# Substitutions in a minibinder against bacterial uracil-DNA glycosylase

The target is a bacterial uracil-DNA glycosylase, a repair enzyme that removes uracil from DNA. The binder is a 92-residue miniprotein. Every structure and binding effect described here is computed, and none has been measured.

Target sequence: MVPPVVVGQPVVSPVYLVGQAPGAKEGALGRPFAWTAGRTMFRWFANIGLDEETFRERVYMAAVCRCFPGKNPKGGDRVPAPQEIERCSVWLRTELDLLRPALIIPVGKLAASRFLTFGQLGDVVGKRHRVELGGVRTDLIPLPHPSGASTWHRREPGRSLLEQALGLIHSHPAWRSLCDWNAR

Starting binder sequence: SDDIPGETPEEKAARQKRNGPMLRATLKLFDRVIEHTARRLRANGESTEAGRQAAKERFRRIMTRLRREIGVTKKDKREAEELFERMLDRYL

Here is the predicted structure of the unmutated complex.
Amino acid sequence: MVPPVVVGQPVVSPVYLVGQAPGAKEGALGRPFAWTAGRTMFRWFANIGLDEETFRERVYMAAVCRCFPGKNPKGGDRVPAPQEIERCSVWLRTELDLLRPALIIPVGKLAASRFLTFGQLGDVVGKRHRVELGGVRTDLIPLPHPSGASTWHRREPGRSLLEQALGLIHSHPAWRSLCDWNAR
Amino acid sequence: SDDIPGETPEEKAARQKRNGPMLRATLKLFDRVIEHTARRLRANGESTEAGRQAAKERFRRIMTRLRREIGVTKKDKREAEELFERMLDRYL
Repeated sequence: MVPPVVVGQPVVSPVYLVGQAPGAKEGALGRPFAWTAGRTMFRWFANIGLDEETFRERVYMAAVCRCFPGKNPKGGDRVPAPQEIERCSVWLRTELDLLRPALIIPVGKLAASRFLTFGQLGDVVGKRHRVELGGVRTDLIPLPHPSGASTWHRREPGRSLLEQALGLIHSHPAWRSLCDWNAR
Repeated sequence: SDDIPGETPEEKAARQKRNGPMLRATLKLFDRVIEHTARRLRANGESTEAGRQAAKERFRRIMTRLRREIGVTKKDKREAEELFERMLDRYL
């Protein structure tokens, strides 16, 4: 894993977004989802009521791994190894115990796999899943990874499943509370 | 003790360097959670000894996990727990 650690703002939120890991650019920029995939993702959320800066202030942004994993020898970002995922999992568990969110939004297959068992991402995107975490009932609404290298969310059925997932998030009481947030 | 059996001094230093930034980020979140917890207890009329004790126990479980999984020392755990109690009382 390559320093630095990348974390979102320390906001107490009913909504918890969890991605896979920072990319190479996010370490230098010091913000999760700070590069091209982030632009796509924030466009999705802006369409359901929260622009990027408001999202960053009101949603807890996390990742399965908190540092850039490095590059593959063949190019592209390395996927974290199982041992790295397990070592990092203490931070995810600690944050979930602290925040006890009503809604978790895993972004991409690796993040979703920390909470759900499935074969294909299409099996779980577009649905609301109910899980129990530390005795607390929590909703999960997974999203596809917004990477431009993936065309999954731009073609059917992925496009419709993404639209369904965003609709479920938009109507979720936890998300509604962020849209109606009275900042202190 | 924060020693791991068989760990070299170099391995210990690398582990601490790896975990330090995340622990600091988690402690910032924790401060916000304490304030939020106190506000909720007051708003719900639950600024009682039972409410205070439930919050303390939740924090102790989290610190026990951190000690077990990332090697937070007994001293650091105790100090964090004492800080939590002072801050909770301050916000209540």

The site combines a helical surface with neighbouring loops. The target's helical residues include the nonpolar Val90, Trp91, Leu98 and Leu99 and the charged Arg87, Arg93, Glu95 and Asp97. Loops supply Val5, Val7, Pro10, Val12, Arg66 and Arg100, and a strand supplies Tyr60. The binder meets this surface with its first and second helices.

Each mutant is compared with the parent, meaning the best design up to that point. All substitutions are in the binder.

## L29A

Leu29, in the binder's first helix, lies against the target's Pro10, Tyr60, Leu98 and Leu99. The predicted outcome of cutting it back to alanine is a large loss of binding.

Ala29 reaches only Pro10, and the binder settles into a different position, with contacts to the target's Val5, Val7 and Trp91 rearranged. A methyl group probably cannot fill the hydrophobic space that leucine occupies.

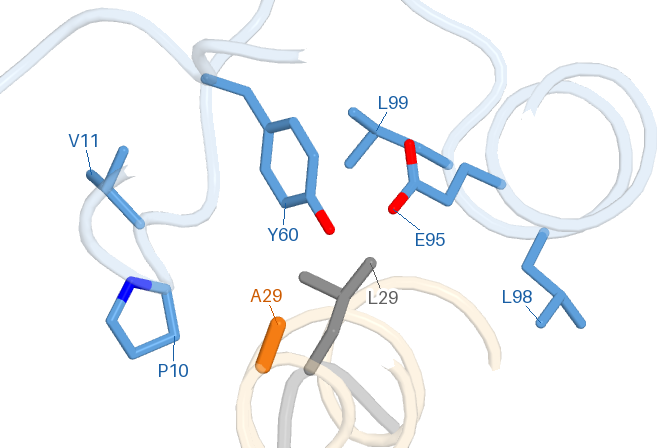
L29A near the target's Pro10, Tyr60, Leu98 and Leu99, with the old side chain in gray, the new one in orange and target residues in blue. In every panel, a dashed line is a polar contact in that particular model; the text follows the consensus of the predictions, so the two can differ.

## K28R

The neighbouring Lys28 rests against the target's Pro10. The K28R mutant shows parity with the parent in predicted affinity.

Arginine keeps both the contact and the positive charge. Proline offers no charged partner, so either side chain presumably serves as a little nonpolar surface.

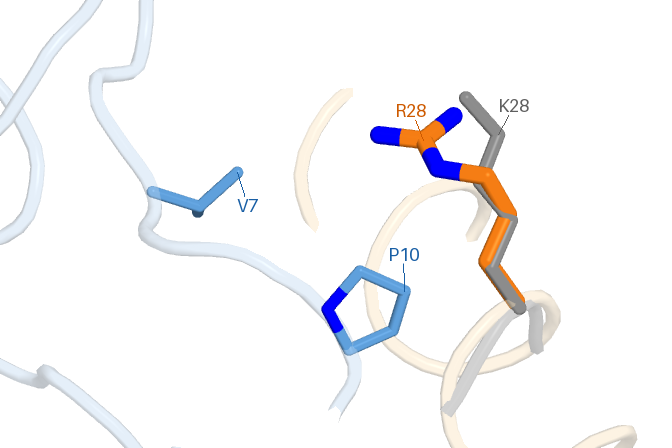
K28R beside the target's Val7 and Pro10.

## L29H

This substitution puts a polar ring in place of the leucine that spans the target's Pro10, Tyr60, Leu98 and Leu99. With L29H, the binder is predicted to underperform the parent.

His29 keeps Pro10 and Tyr60 and forms a hydrogen bond to the tyrosine, but loses both leucines. The first helix also gives up contacts with the target's Val7. The hydrogen bond apparently does not repay the lost hydrophobic packing.

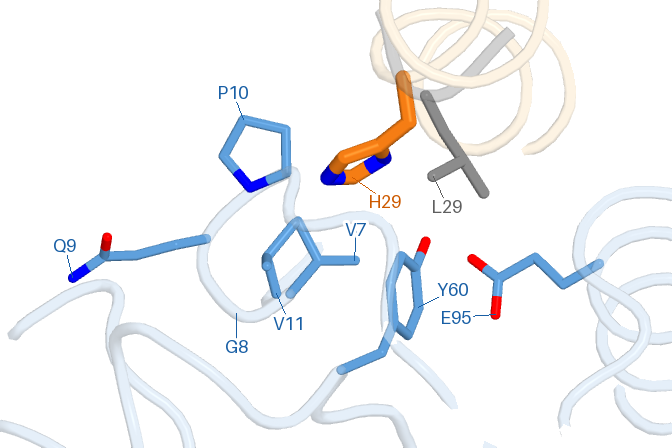
L29H among the target's Val7, Pro10, Tyr60 and Glu95.

## M22Y

Met22, in the first helix, touches the target's Val5, Val7, Arg66 and Trp91. M22Y leaves the modelled hold on the target about as it was.

Tyr22 trades Val7 for Cys67 and keeps the rest, while the binder's Leu23 and Thr26 come against Trp91. The position seems to have room for a ring, but the additional contacts bring no net benefit.

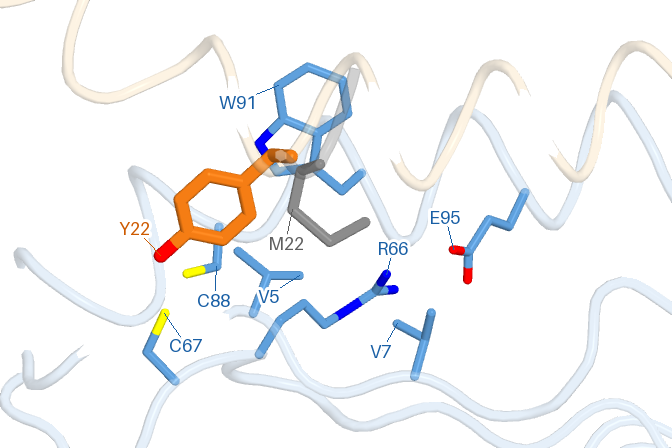
M22Y with the target's Val5, Val7, Arg66, Cys67 and Trp91.

## R32E

Arg32, further along the first helix, leans on the target's Pro10, and glutamate reverses its charge. With R32E, the binder is expected to rank alongside the parent.

Glu32 still touches Pro10. This suggests that the contact depends on the hydrocarbon stem of the side chain and little on the charge at its tip.

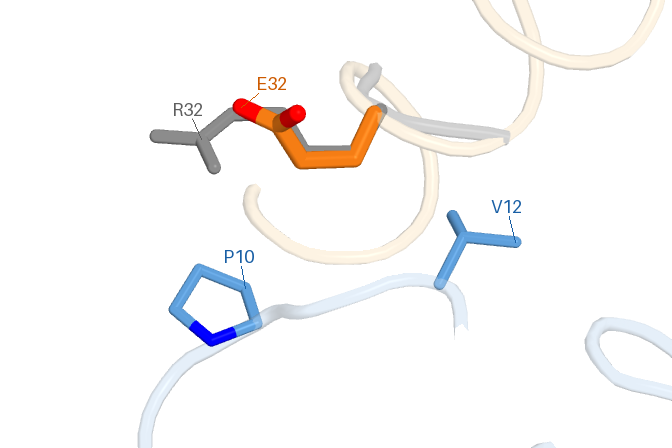
R32E next to the target's Pro10 and Val12.

## R61K

Arg61, in the second helix, sits near another positive charge, the target's Arg100. The computed outcome of R61K is no real change in binding.

Lys61 has no lasting contact with the target. Either the repulsion is weak at this spot, or lysine, being positive too, does little to relieve it.

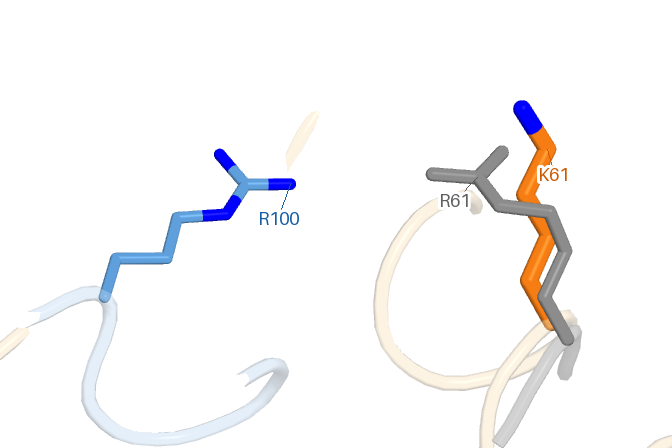
R61K near the target's Arg100.

## G20A

Gly20 lies in the first helix and makes no consistent contact with the target. The G20A mutant gains predicted affinity and becomes the parent.

Ala20 does not engage the target either, so contacts do not explain the gain. Alanine favors a helix much more than glycine does, and may steady the stretch that presents the binder's Asn19, Pro21 and Met22.

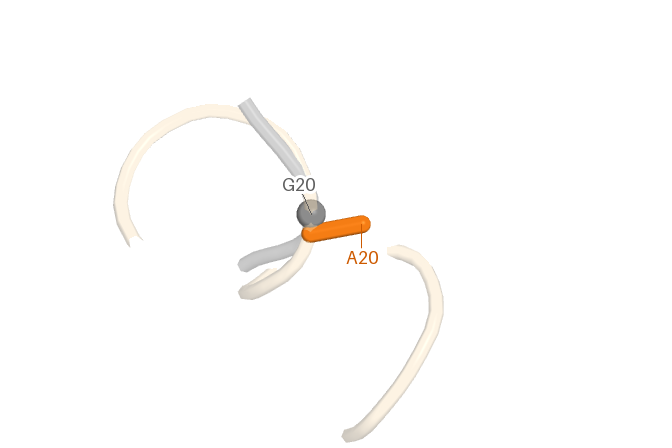
G20A, with no target residue close enough to be drawn.

## R32Q

Here Arg32, which touches the target's Pro10, becomes a neutral glutamine. With R32Q in place, the binder matches the parent in predicted binding.

Gln32 only grazes Pro10 and Val12. Since positive, negative and neutral side chains all fare alike, the position probably contributes little.

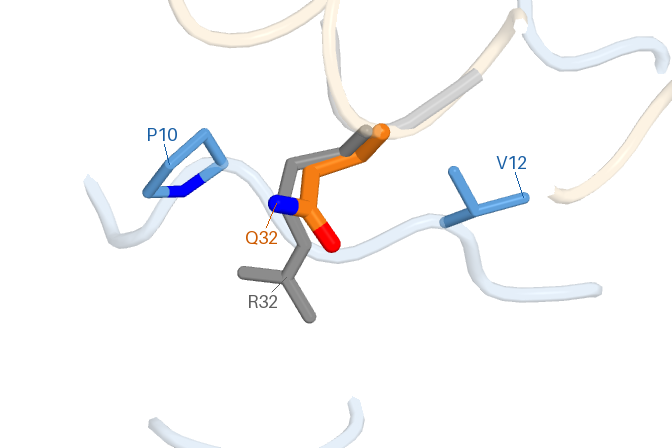
R32Q beside the target's Pro10 and Val12.

## I70V

Ile70, at the end of the second helix, sits against the target's Val90 and Trp91. I70V makes the predicted hold on the target tighter, and it is carried forward with G20A.

Val70 has the same partners with one carbon fewer, so no new contact accounts for the improvement. Isoleucine may be a little too bulky for the helix to seat comfortably here.

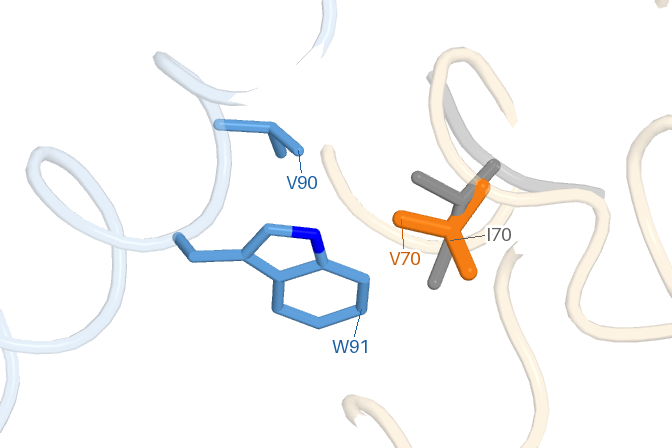
I70V against the target's Val90 and Trp91.

## F30Y

Phe30, in the first helix, contacts the target's Leu98, and tyrosine adds a hydroxyl to its ring. The F30Y mutant is expected to bind about as well as the parent.

Tyr30 stays on Leu98, and the binder's Phe59 joins it there. The shared ring likely does the work, with the hydroxyl finding no partner on the target.

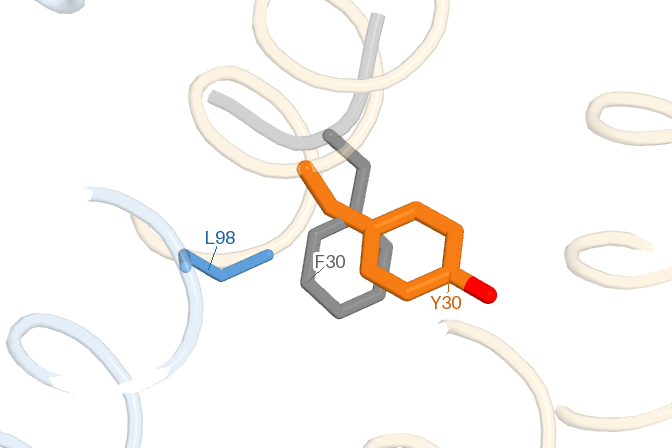
F30Y beside the target's Leu98.

## L29Y

In the current parent, Leu29 touches the target's Pro10, Tyr60 and Leu99. The predicted outcome of exchanging it for tyrosine is a loss of binding.

Like histidine, Tyr29 keeps Pro10 and hydrogen-bonds to Tyr60 but misses Leu99. The binder's Phe30 also leaves Leu98, and its Arg40 approaches the like-charged Arg100. A flat ring with a polar group seems a poorer fit than leucine's branched aliphatic tip.

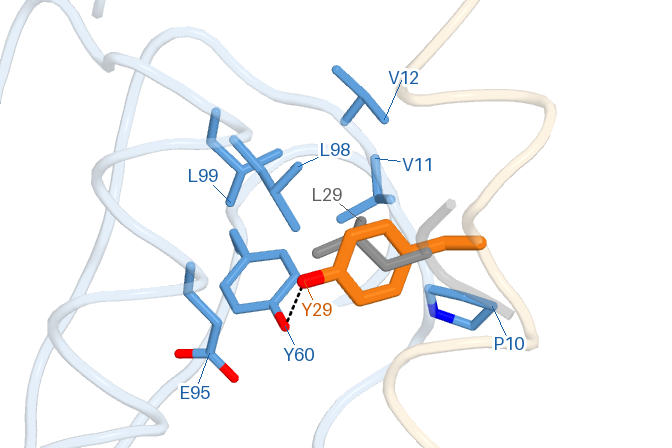
L29Y among the target's Pro10, Tyr60, Leu98 and Leu99.

## V70S

Val70 contacts the target's Val90 and Trp91, and serine is smaller, polar and unbranched. The V70S mutant shows a gain in predicted affinity and takes over as the parent.

Ser70 keeps only Trp91, but the wider interface adjusts. The binder's Leu23 reaches Trp91, Leu29 reaches Glu95 and Phe59 reaches Leu98, while Met22 and Ala25 leave Val7. A smaller residue here may let both helices settle better against the target's helical surface.

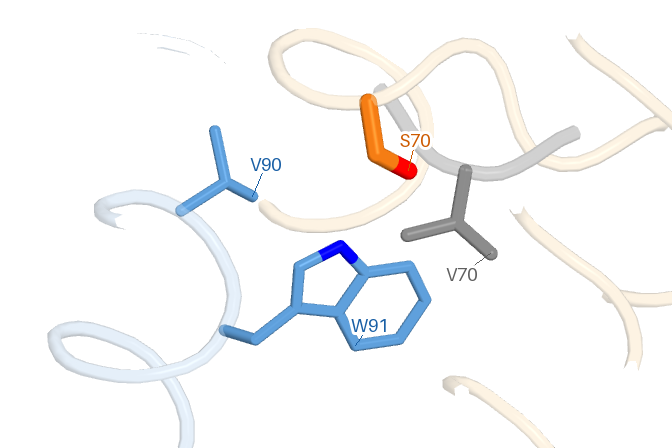
V70S near the target's Val90 and Trp91.

## S70T

Ser70 touches the target's Trp91, and threonine adds a methyl branch while keeping the hydroxyl. With S70T, the binder is predicted to fall short of the parent.

Thr70 regains the contact with Val90, and the binder's Arg58 moves back against Arg100. Threonine, like valine and isoleucine, branches at the beta carbon. The series therefore suggests that serine's advantage comes from its small, unbranched shape more than from its hydroxyl.

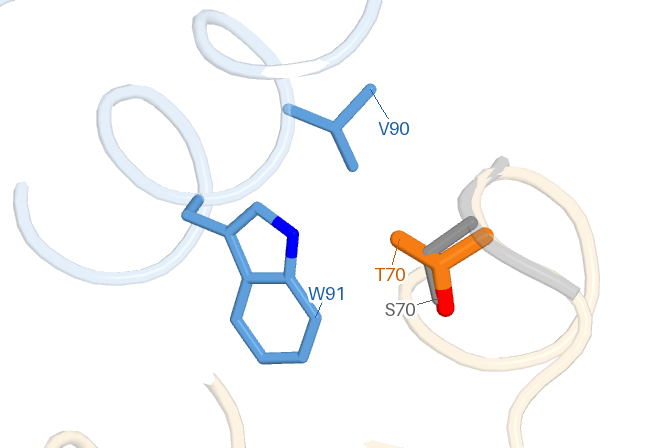
S70T near the target's Val90 and Trp91.

## E69F

Glu69, in the second helix, lies against the target's Val90 and forms a salt bridge with Arg93. E69F leaves the computed hold on the target essentially unchanged.

Phe69 keeps Val90 but cannot form the salt bridge. The binder's Arg18 also moves from Arg87 to the target's Met1 and Pro3, and its Ile4 meets Arg87 instead. The salt bridge may be worth little, or the new packing may offset its loss.

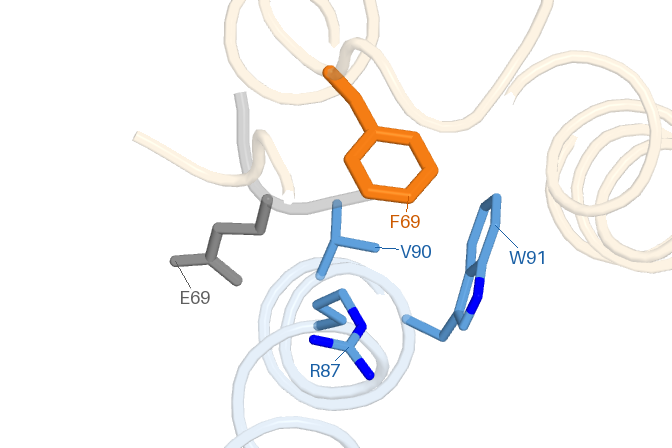
E69F with the target's Arg87, Val90 and Trp91, the old binder laid onto the new pose.

## K28P

Lys28, which touches the target's Pro10, is replaced by a proline within the first helix. With K28P, the binder is expected to rank level with the parent.

Pro28 keeps that contact, although the binder's Asn19 and Thr26 leave Trp91 and Leu29 leaves Leu98. Proline usually disturbs a helix, and the contacts do not explain why it is tolerated. Together with K28R, the result suggests that the target asks little of this side chain.

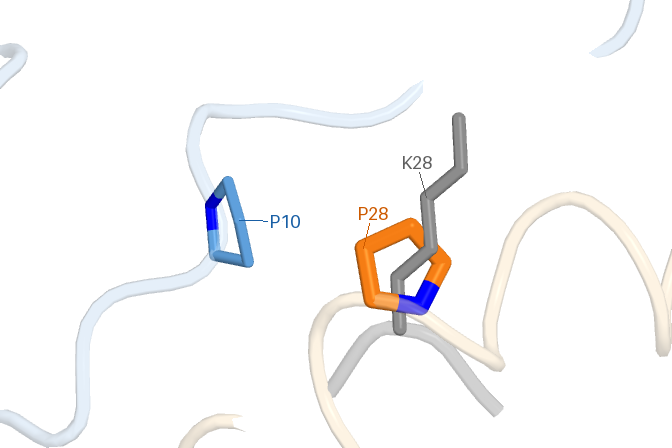
K28P beside the target's Pro10.

## R18D

Arg18, in the first helix, lies against the target's Arg87 despite their like charges. The predicted outcome of replacing it with the oppositely charged aspartate is weaker binding.

Asp18 forms no salt bridge and has no persistent target contact. The binder also loses the hydrogen bond from Arg58 to the backbone of Leu98, along with Phe59's contact there. Aspartate is short and a poor helix former, so it may unsettle the helix without reaching Arg87. Separation from Arg87 is unlikely to be the whole cause, since E69F tolerates it.

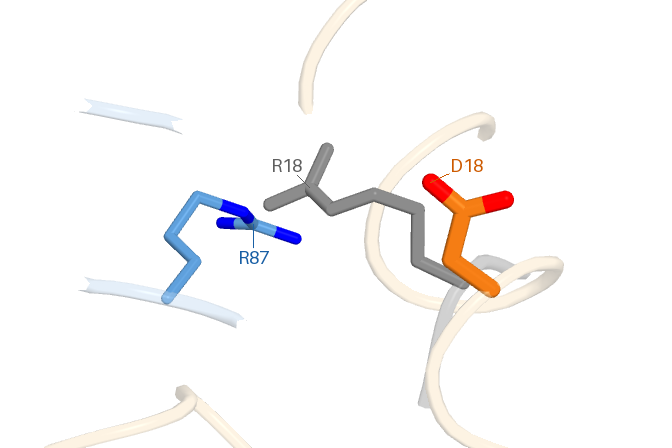
R18D near the target's Arg87.

## L29K

Leu29 now contacts the target's Pro10, Tyr60, Glu95, Leu98 and Leu99. The L29K mutant shows a large loss of predicted affinity.

Lys29 forms a salt bridge with Glu95 and a hydrogen bond to Tyr60, and touches Val7 and Pro10. However, it loses Leu98 and Leu99, and the binder's Thr26 and Ser70 come away from Trp91. The new polar bonds probably cannot pay for placing a charge in a largely nonpolar site and giving up leucine's fit.

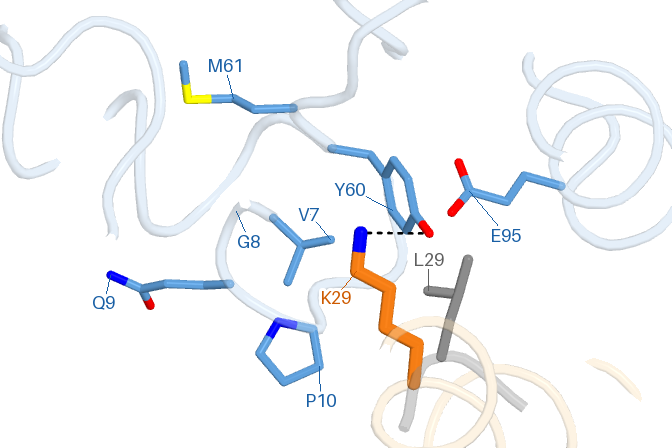
L29K among the target's Val7, Pro10, Tyr60 and Glu95.

## The resulting design

The best design overall is the V70S mutant, which differs from the start by G20A and I70S, the latter reached by way of valine. It is predicted to bind far better than the starting design, and its interface is modelled with confidence.

Final binder sequence: SDDIPGETPEEKAARQKRNAPMLRATLKLFDRVIEHTARRLRANGESTEAGRQAAKERFRRIMTRLRRESGVTKKDKREAEELFERMLDRYL

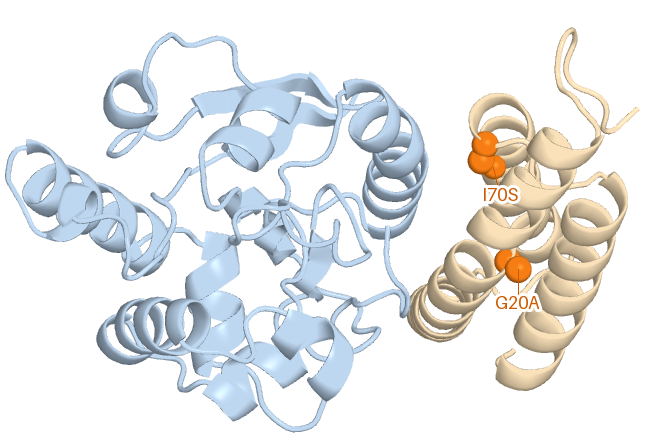
The whole final complex, with the target in pale blue, the binder in pale orange and the side chains that differ from the start as orange spheres.

## What this target wants from a binder

The predictions favor a hydrophobic centre built on the binder's Leu29, set against the target's Pro10, Tyr60, Leu98 and Leu99. The binder's Phe30, Val33, Phe59 and Ile62 surround Leu98, and Arg58 hydrogen-bonds to the backbone of Asp97 and Leu98. A second cluster, including Met22, Leu23, Thr26 and Leu66, covers the target's Trp91. Tyrosine is tolerated at positions 22 and 30, and the other supporting residues are untested.

The predicted gains come from small residues: alanine at position 20, probably for helix stability, and serine at position 70, beside the target's Trp91. Binder positions 28, 32, 61 and 69 accept the substitutions tried without benefit.

The predictions argue against replacing Leu29 with a small, aromatic or charged residue, even one that gains a hydrogen bond or salt bridge. They also disfavor beta-branched side chains at position 70 and aspartate at position 18. On this surface, they reward a close nonpolar fit more than added polar bonds.